Target, arsenate reductase from Alphaproteobacteria: MINIYGLKNCDSCRKAIKWLNDNNHSYEFFDFKKNSITKDKIKEWLKVHGIDKILNKKSTTWRQLDQNLRDNYESDALTILENFPTLIKRPFWEINSKTLKTLEPGFLDEQKKYLEELKK

Starting nanobody binder, numbered sequentially along the chain: EVQLVESGGGVVQPGGSLRLSCAASGSISEANIVAWYRQAPGKQRELVALIFRFGSIISADSVKGRFTISRVNAKDTVYLQMNSLRPEDTALYYCYMVRLIDDDLPRYWGQGTLVTVSS

A model of the two together, with the target as the first chain:
């Protein structure tokens, strides 16, 4: 079971959802704005990928984030991501409710390839 | 647009206590950060204490153990309990709020309330 986390108005998320539909993948979409992500789940994500793979430093939210939070993002990672989910790179993936080191956030050819291999 | 109005400042002796209040003209339940900043004469504005929407707190090292920030969403009010006050705590204290709207972080500032700790 594929879980995809993101935002409905995010271009990469819309492309991913369209691709999943076009390729007959079964999935569930979780909107960060409508679904709070538990602290325990964010801890798991950080443990598997690390903050640098999860944190979207190219986002408008990051550029506008208070400087003291940006300066201390590594030590405050859990609190920052819990309170500002638009900082999480999207789409974010789980297979059977667990994130996988081999399935990094984003929607590039690497993710497409991995998801197709799961069907087989 | 949200307006923030601080109150509770005044003159107090060293070792004394004050409680600052910040009334918001709109709901604070969706504010991702509410905070207190201060600016002493001739100094840059600095963070005093910050409370996140889900309750986590960050405080400046200089006030840890003495100042406590809290938020009461039902009252649209933020508080700063200031204990064991020192002369170096003398400053203009500003209420601050940030909301995440889509990907943007609009910010709101109060006009400030003066705290004077006389030696």
């Amino acid at each position: 079971m594929i879980n995809i986390y993101g935002l409905k108005n995010c271009d990469s998320c819309r492309k991913a959802i369209k691709w999943l539909n076009d390729n007959n993948h079964s999935y569930e979409f979780f909107d960060f704005k409508k679904n709070s992500i538990t602290k325990d789940k964010i801890k798991e994500w950080l443990k598997v990928h690390g903050i640098d793979k999860i944190l979207n430093k190219k986002s408008t939210t990051w550029r506008q984030l208070d400087q003291n939070l940006r300066d201390n993002y590594e030590s405050d990672a859990l609190t920052i991501l819990e309170n500002f989910p638009t900082l999480i790179k999207r789409p974010f993936w789980e297979i059977n409710s667990k994130t996988l080191k081999t399935l990094e956030p984003g929607f590039l050819d690497e993710q497409k390839k991995y998801l197709e291999e799961l069907k087989k | 647009e949200v307006q923030l109005v601080e109150s509770g400042g005044g003159v107090v002796q060293p070792g004394g206590s004050l409680r600052l209040s910040c009334a918001a003209s709109g709901s604070i339940s969706e504010a991702n950060i509410v905070a207190w900043y201060r600016q002493a004469p001739g100094k840059q504005r600095e963070l005093v204490a910050l409370i996140f929407r889900f309750g986590s707190i960050i405080s400046a090292d200089s006030v840890k153990g003495r100042f406590t920030i809290s938020r009461v969403n039902a009252k649209d009010t933020v508080y700063l309990q200031m204990n064991s006050l020192r002369p170096e705590d003398t400053a203009l204290y500003y209420c601050y709020m940030v909301r995440l709207i889509d990907d943007d972080l609009p910010r709101y500032w109060g006009q400030g309330t003066l705290v004077t700790v006389s030696s």

All structures and outcomes here come from computational prediction, and none is measured.

## Variant 1: F52L+F54L

In the binder's CDR2, F52 rests against target L69, T79, N83 and F84, and F54 against target E82 and N83. The F52L+F54L variant is predicted to engage the target about as strongly as the starting design, which remains the current lead. L52 keeps only target N83 and F84, while L54 keeps its partners and adds a backbone hydrogen bond to N83. Binder I33 also reaches target D66, so gains may offset losses.

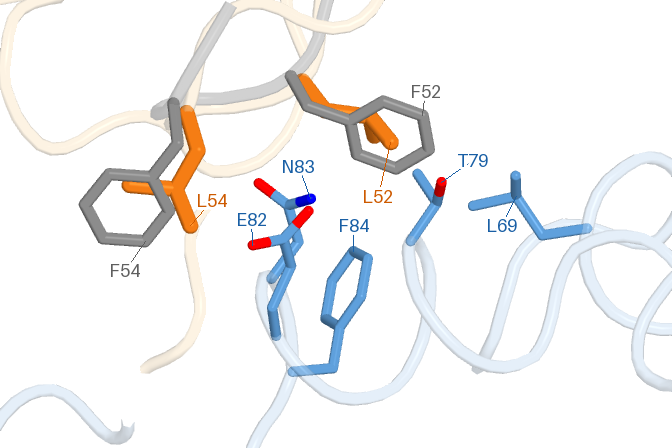
F52L+F54L near target L69, T79, E82, N83 and F84, with old side chains gray, new ones orange and target residues blue. Each close-up shows one of several predicted models, with close polar atoms joined by dashes; the text counts only contacts that most of the models share.

## Variant 2: L100V

Binder L100, in CDR3, lies against target T86. Adding L100V is expected to weaken binding, and it is dropped. Valine touches target F84 instead, suggesting that the shorter side chain cannot reach T86.

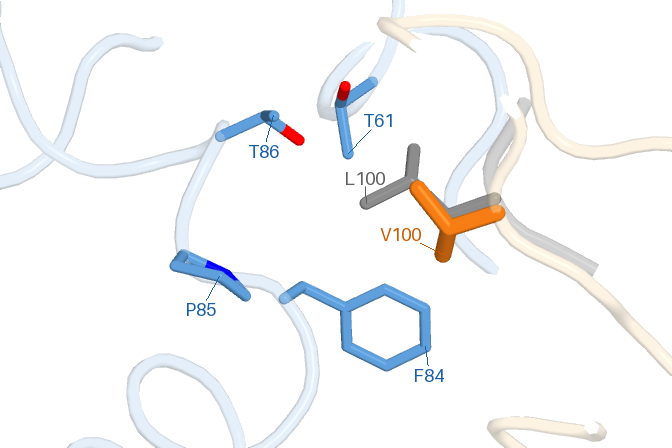
L100V beside target T61, F84, P85 and T86.

## Variant 3: L105H

Binder L105, in CDR3, nestles among target T61, Q64, L65 and F84, its backbone hydrogen-bonded to Q64. L105H is likely a large setback. The binder can no longer be placed reliably, perhaps because a polar ring suits this largely nonpolar contact poorly.

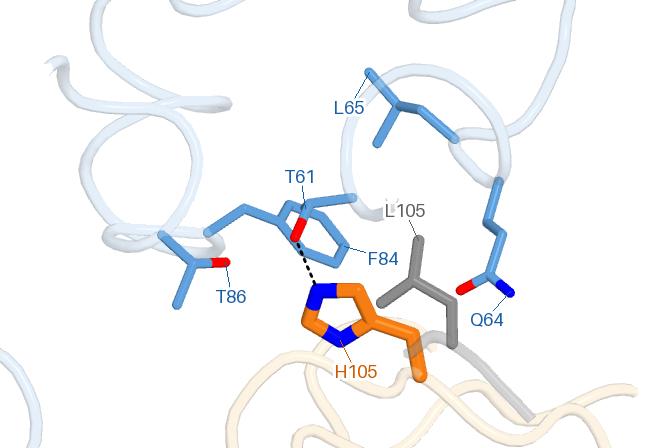
L105H among target T61, Q64, L65 and F84.

## Variant 4: D102G

Binder D102, in CDR3, forms a salt bridge with target K33. The D102G variant is predicted to bind about as strongly as the current lead and is not kept. Glycine hydrogen-bonds to K33 through its backbone, so the charge pair seems dispensable.

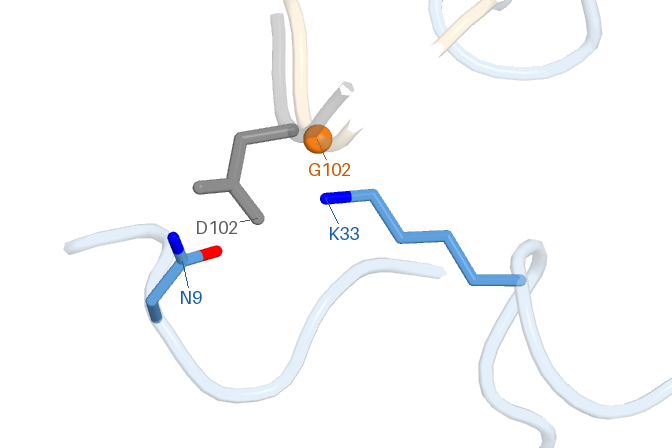
D102G near target N9 and K33.

## Variant 5: D103Y+R107Y

In CDR3, the backbone of binder D103 hydrogen-bonds to target T61. Binder R107 hydrogen-bonds to the target's Q64 backbone and forms a salt bridge with its D66. Adding D103Y+R107Y should make predicted binding weaker.

Y103 keeps the T61 bonds, touches target L7 and T86, and hydrogen-bonds to target N9, while binder L47 meets target N68. However, Y107 finds no stable partner, and binder D104 loses its bond to Q64. These losses plausibly outweigh the gains, though neither mutation is tested alone.

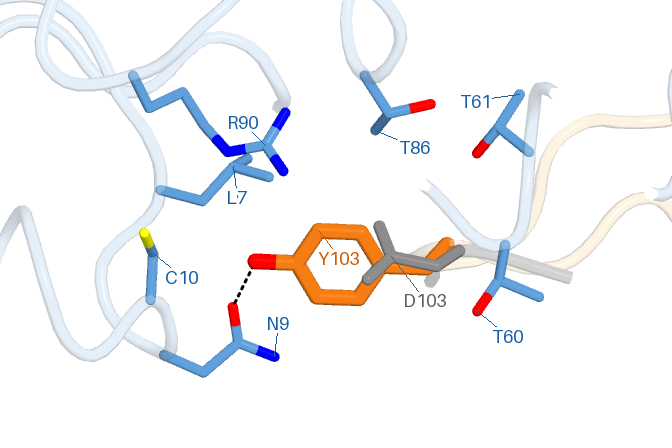
D103Y with target L7, N9, T61 and T86.

## Variant 6: L105F

This mutation puts an aromatic ring where binder L105 meets target T61, Q64, L65 and F84. L105F is likely a major setback. No trustworthy binding arrangement emerges. Phenylalanine is hydrophobic too, so the site probably depends on leucine's size and shape as well.

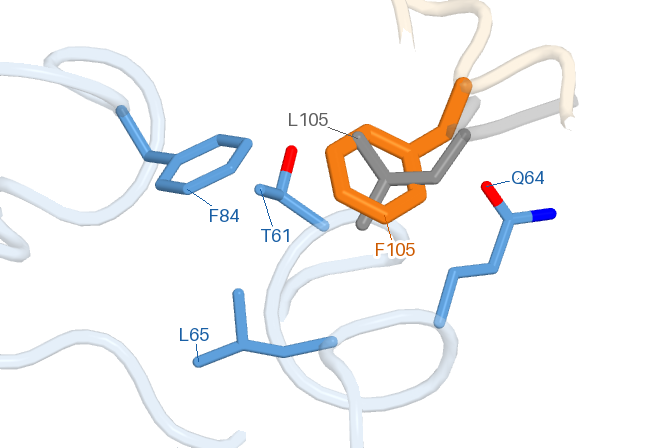
L105F among target T61, Q64, L65 and F84.

## Variant 7: I33V+D102W

Binder I33, in CDR1, touches target F84, while binder D102 pairs with target K33. The I33V+D102W variant is modelled to bind less strongly than the current lead. V33 still touches F84, and W102 trades the salt bridge for a backbone hydrogen bond. Glycine makes that same trade harmlessly, so the contacts leave the decline unexplained, and either mutation could be responsible.

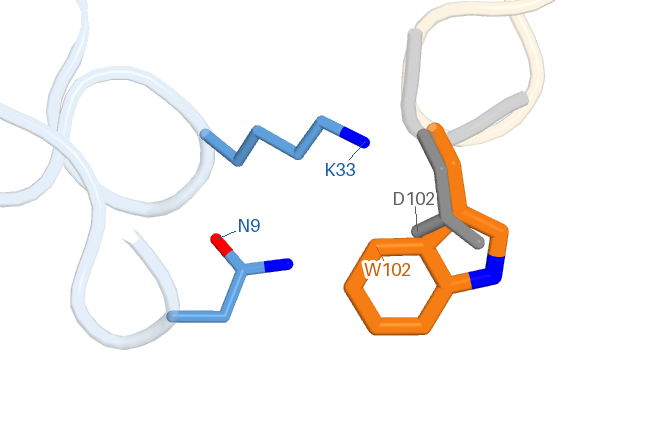
D102W near target N9 and K33.

## Variant 8: F54N+L100H

Binder F54 leans on target E82 and N83, and binder L100 on target T86. Adding F54N+L100H is expected to loosen binding. N54 hydrogen-bonds to E82 and N83 but stays packed only against N83, while H100 touches target F84 and T86 and hydrogen-bonds to the latter. The new bonds may not repay the cost of taking polar groups out of water, although the two effects cannot be separated.

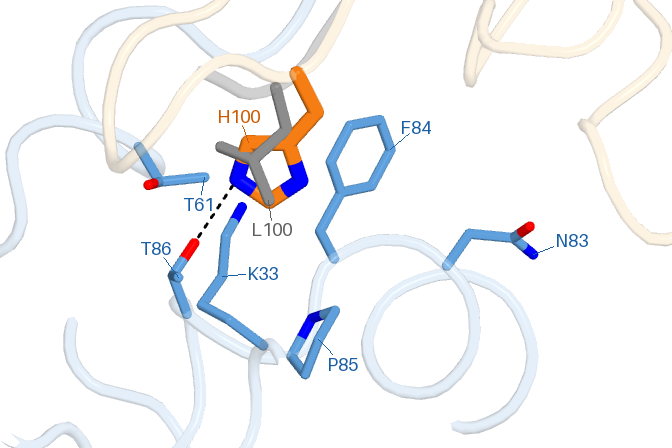
L100H beside target N83, F84, P85 and T86.

## Variant 9: N32Q

Binder N32, in CDR1, hydrogen-bonds to the backbone of target N83 and touches target F84. N32Q is likely an improvement, and this variant becomes the current lead. Glutamine makes the same contacts, so they offer no clear explanation. Its extra length may let the amide sit more comfortably.

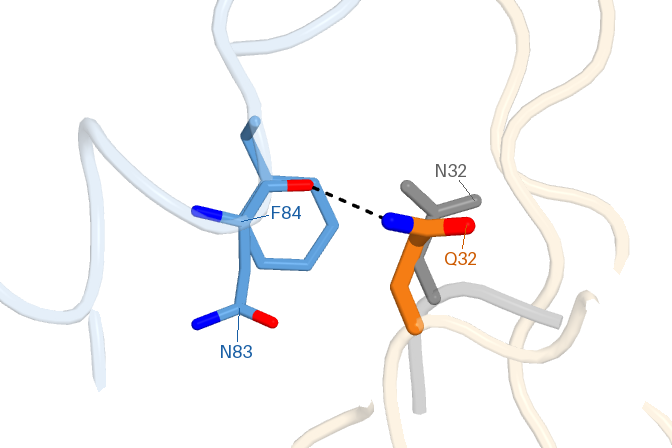
N32Q beside target N83 and F84.

## Variant 10: D102E

This mutation lengthens the binder's acidic partner for target K33. The D102E variant is predicted to engage the target about as strongly as the current lead, which stays in place. The salt bridge persists, presumably because the flexible lysine accommodates either length.

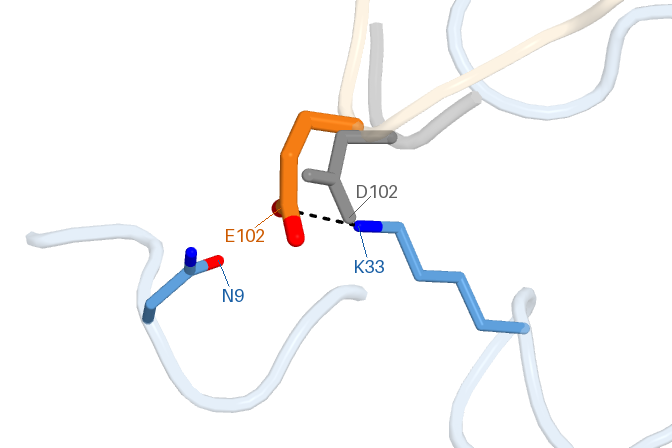
D102E near target N9 and K33.

## Variant 11: D102Q

Here a neutral amide replaces the binder carboxylate paired with target K33. Adding D102Q should leave predicted binding essentially unchanged, and the aspartate is retained. Glutamine only grazes target K33 and T86, again suggesting that this salt bridge contributes little.

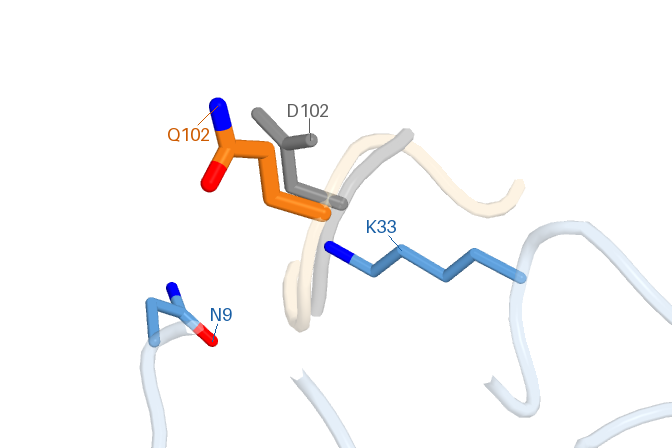
D102Q near target N9 and K33.

## Variant 12: S56D

Binder S56, in CDR2, makes only glancing contact with target T79. S56D is likely an improvement and joins N32Q in the current lead. Aspartate forms a salt bridge with target K39, and both presses against T79 and hydrogen-bonds to it. These gains apparently outweigh any repulsion from nearby target E82.

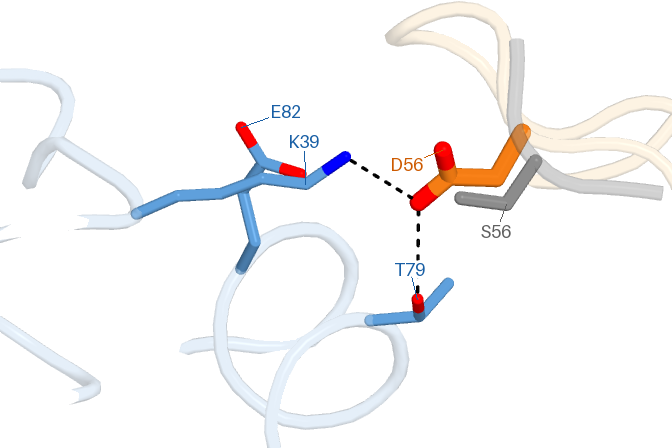
S56D with target K39, T79 and E82.

## Variant 13: L105S

A small polar side chain replaces the binder leucine lodged among target T61, Q64, L65 and F84. The L105S variant is predicted to bind far less strongly than the current lead. Its position on the target is too uncertain to assign contacts. As with histidine and phenylalanine, the probable cause is the loss of leucine's close nonpolar fit.

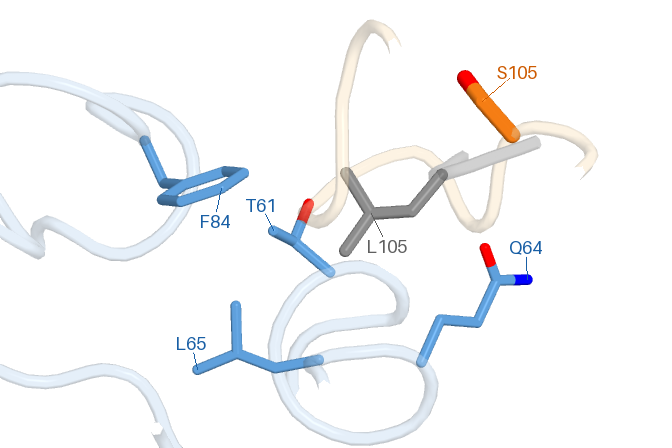
L105S laid onto the earlier design's pose, with target T61, Q64, L65 and F84.

## Variant 14: F54Y+L100F

In the current lead, binder F54 lies against target E82 and N83, with a backbone hydrogen bond to N83. Binder L100 only brushes target T61, N83, P85 and T86. Adding F54Y+L100F is expected to make little difference to binding, and neither is kept.

F100 settles against target F84, P85 and T86, Y54 preserves its packing, and binder Q32 gains packing with N83. However, the backbones of binder residues 53 and 54 lose their bonds to N83, binder F52 leaves F84, and binder D56 loses its hydrogen bond to target T79. The changes seem to cancel.

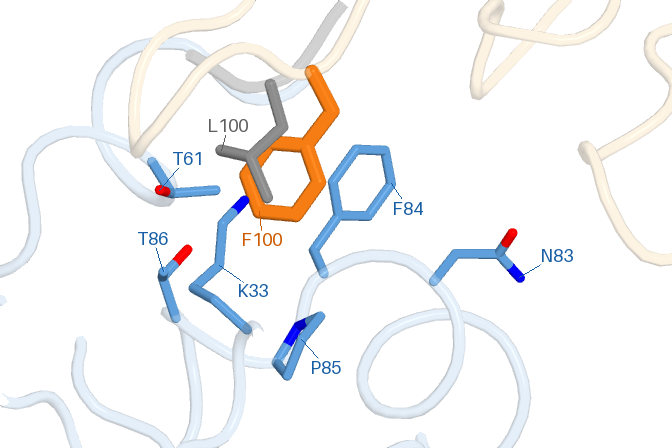
L100F beside target T61, N83, F84, P85 and T86.

## Variant 15: D104N+R107K

In CDR3, binder D104 hydrogen-bonds to target Q64, while binder R107 bonds to the Q64 backbone and pairs with target D66. D104N+R107K is likely an improvement, and both mutations enter the current lead. N104 and K107 repeat the old contacts, which therefore do not explain the gain. Removing a negative charge in the neighborhood of D66 might help, but neither mutation can be credited alone.

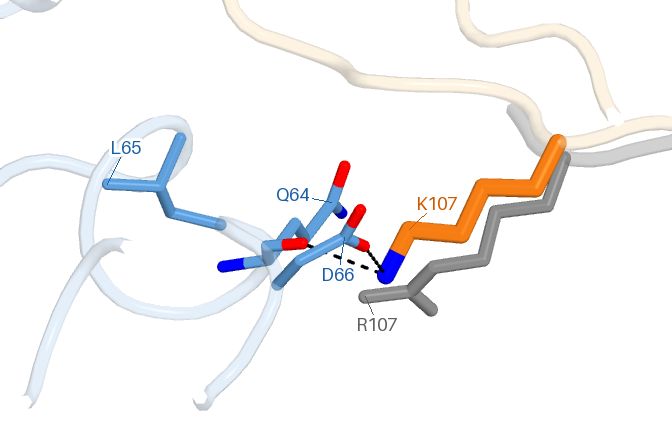
R107K with target Q64, L65 and D66.

## Variant 16: R53K

Binder R53, in CDR2, hydrogen-bonds through its backbone to target N83. The R53K variant is computed to bind about as strongly as the current lead, so arginine stays. Lysine keeps the bond, and the swap probably matters little because the contact uses the main chain.

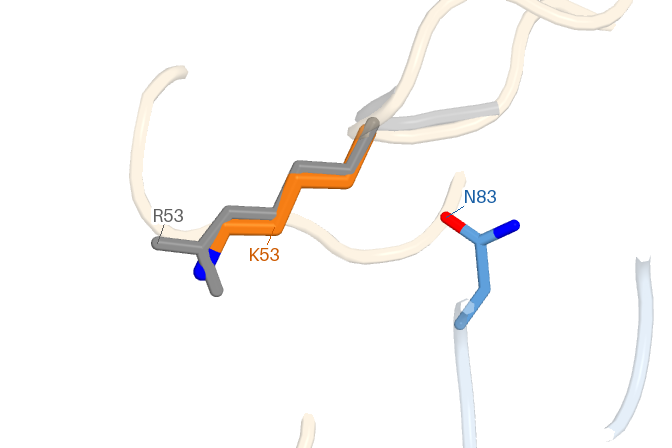
R53K beside target N83.

## Final design

The best design carries N32Q+S56D+D104N+R107K. It is predicted to bind far better than the starting nanobody, with a confidently modelled interface.

Final sequence: EVQLVESGGGVVQPGGSLRLSCAASGSISEAQIVAWYRQAPGKQRELVALIFRFGDIISADSVKGRFTISRVNAKDTVYLQMNSLRPEDTALYYCYMVRLIDDNLPKYWGQGTLVTVSS

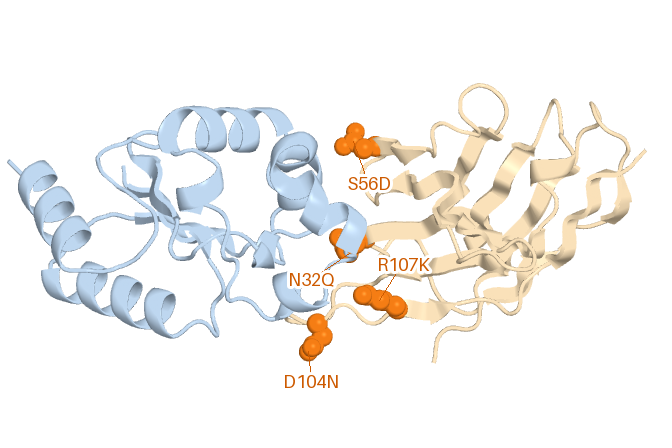
The final complex, with the target pale blue, the binder pale orange and side chains that differ from the start as orange spheres.

## What the predictions favor

Above all, the predictions favor leucine at binder position 105, fitted among target T61, Q64, L65 and F84. Around it, the binder's D103 backbone holds target T61, and its Y96 holds target D66. The preferred neighboring pair is a neutral amide at 104 and a positive lysine at 107, facing target Q64 and D66.

Along target T79 to F84, the models prefer glutamine at binder position 32 and aspartate at 56, which also reaches target K39. Binder I33, F52 and F54 supply hydrophobic packing, though leucines at 52 and 54 together serve about equally well. Binder position 53 accepts lysine, and 102 accepts glycine, glutamate or glutamine despite its salt bridge.

The clearest things to avoid in the binder are histidine, phenylalanine or serine at 105. L100V is also disfavored, as are the pairs D103Y+R107Y, I33V+D102W and F54N+L100H, the last showing that extra hydrogen bonds need not strengthen predicted binding.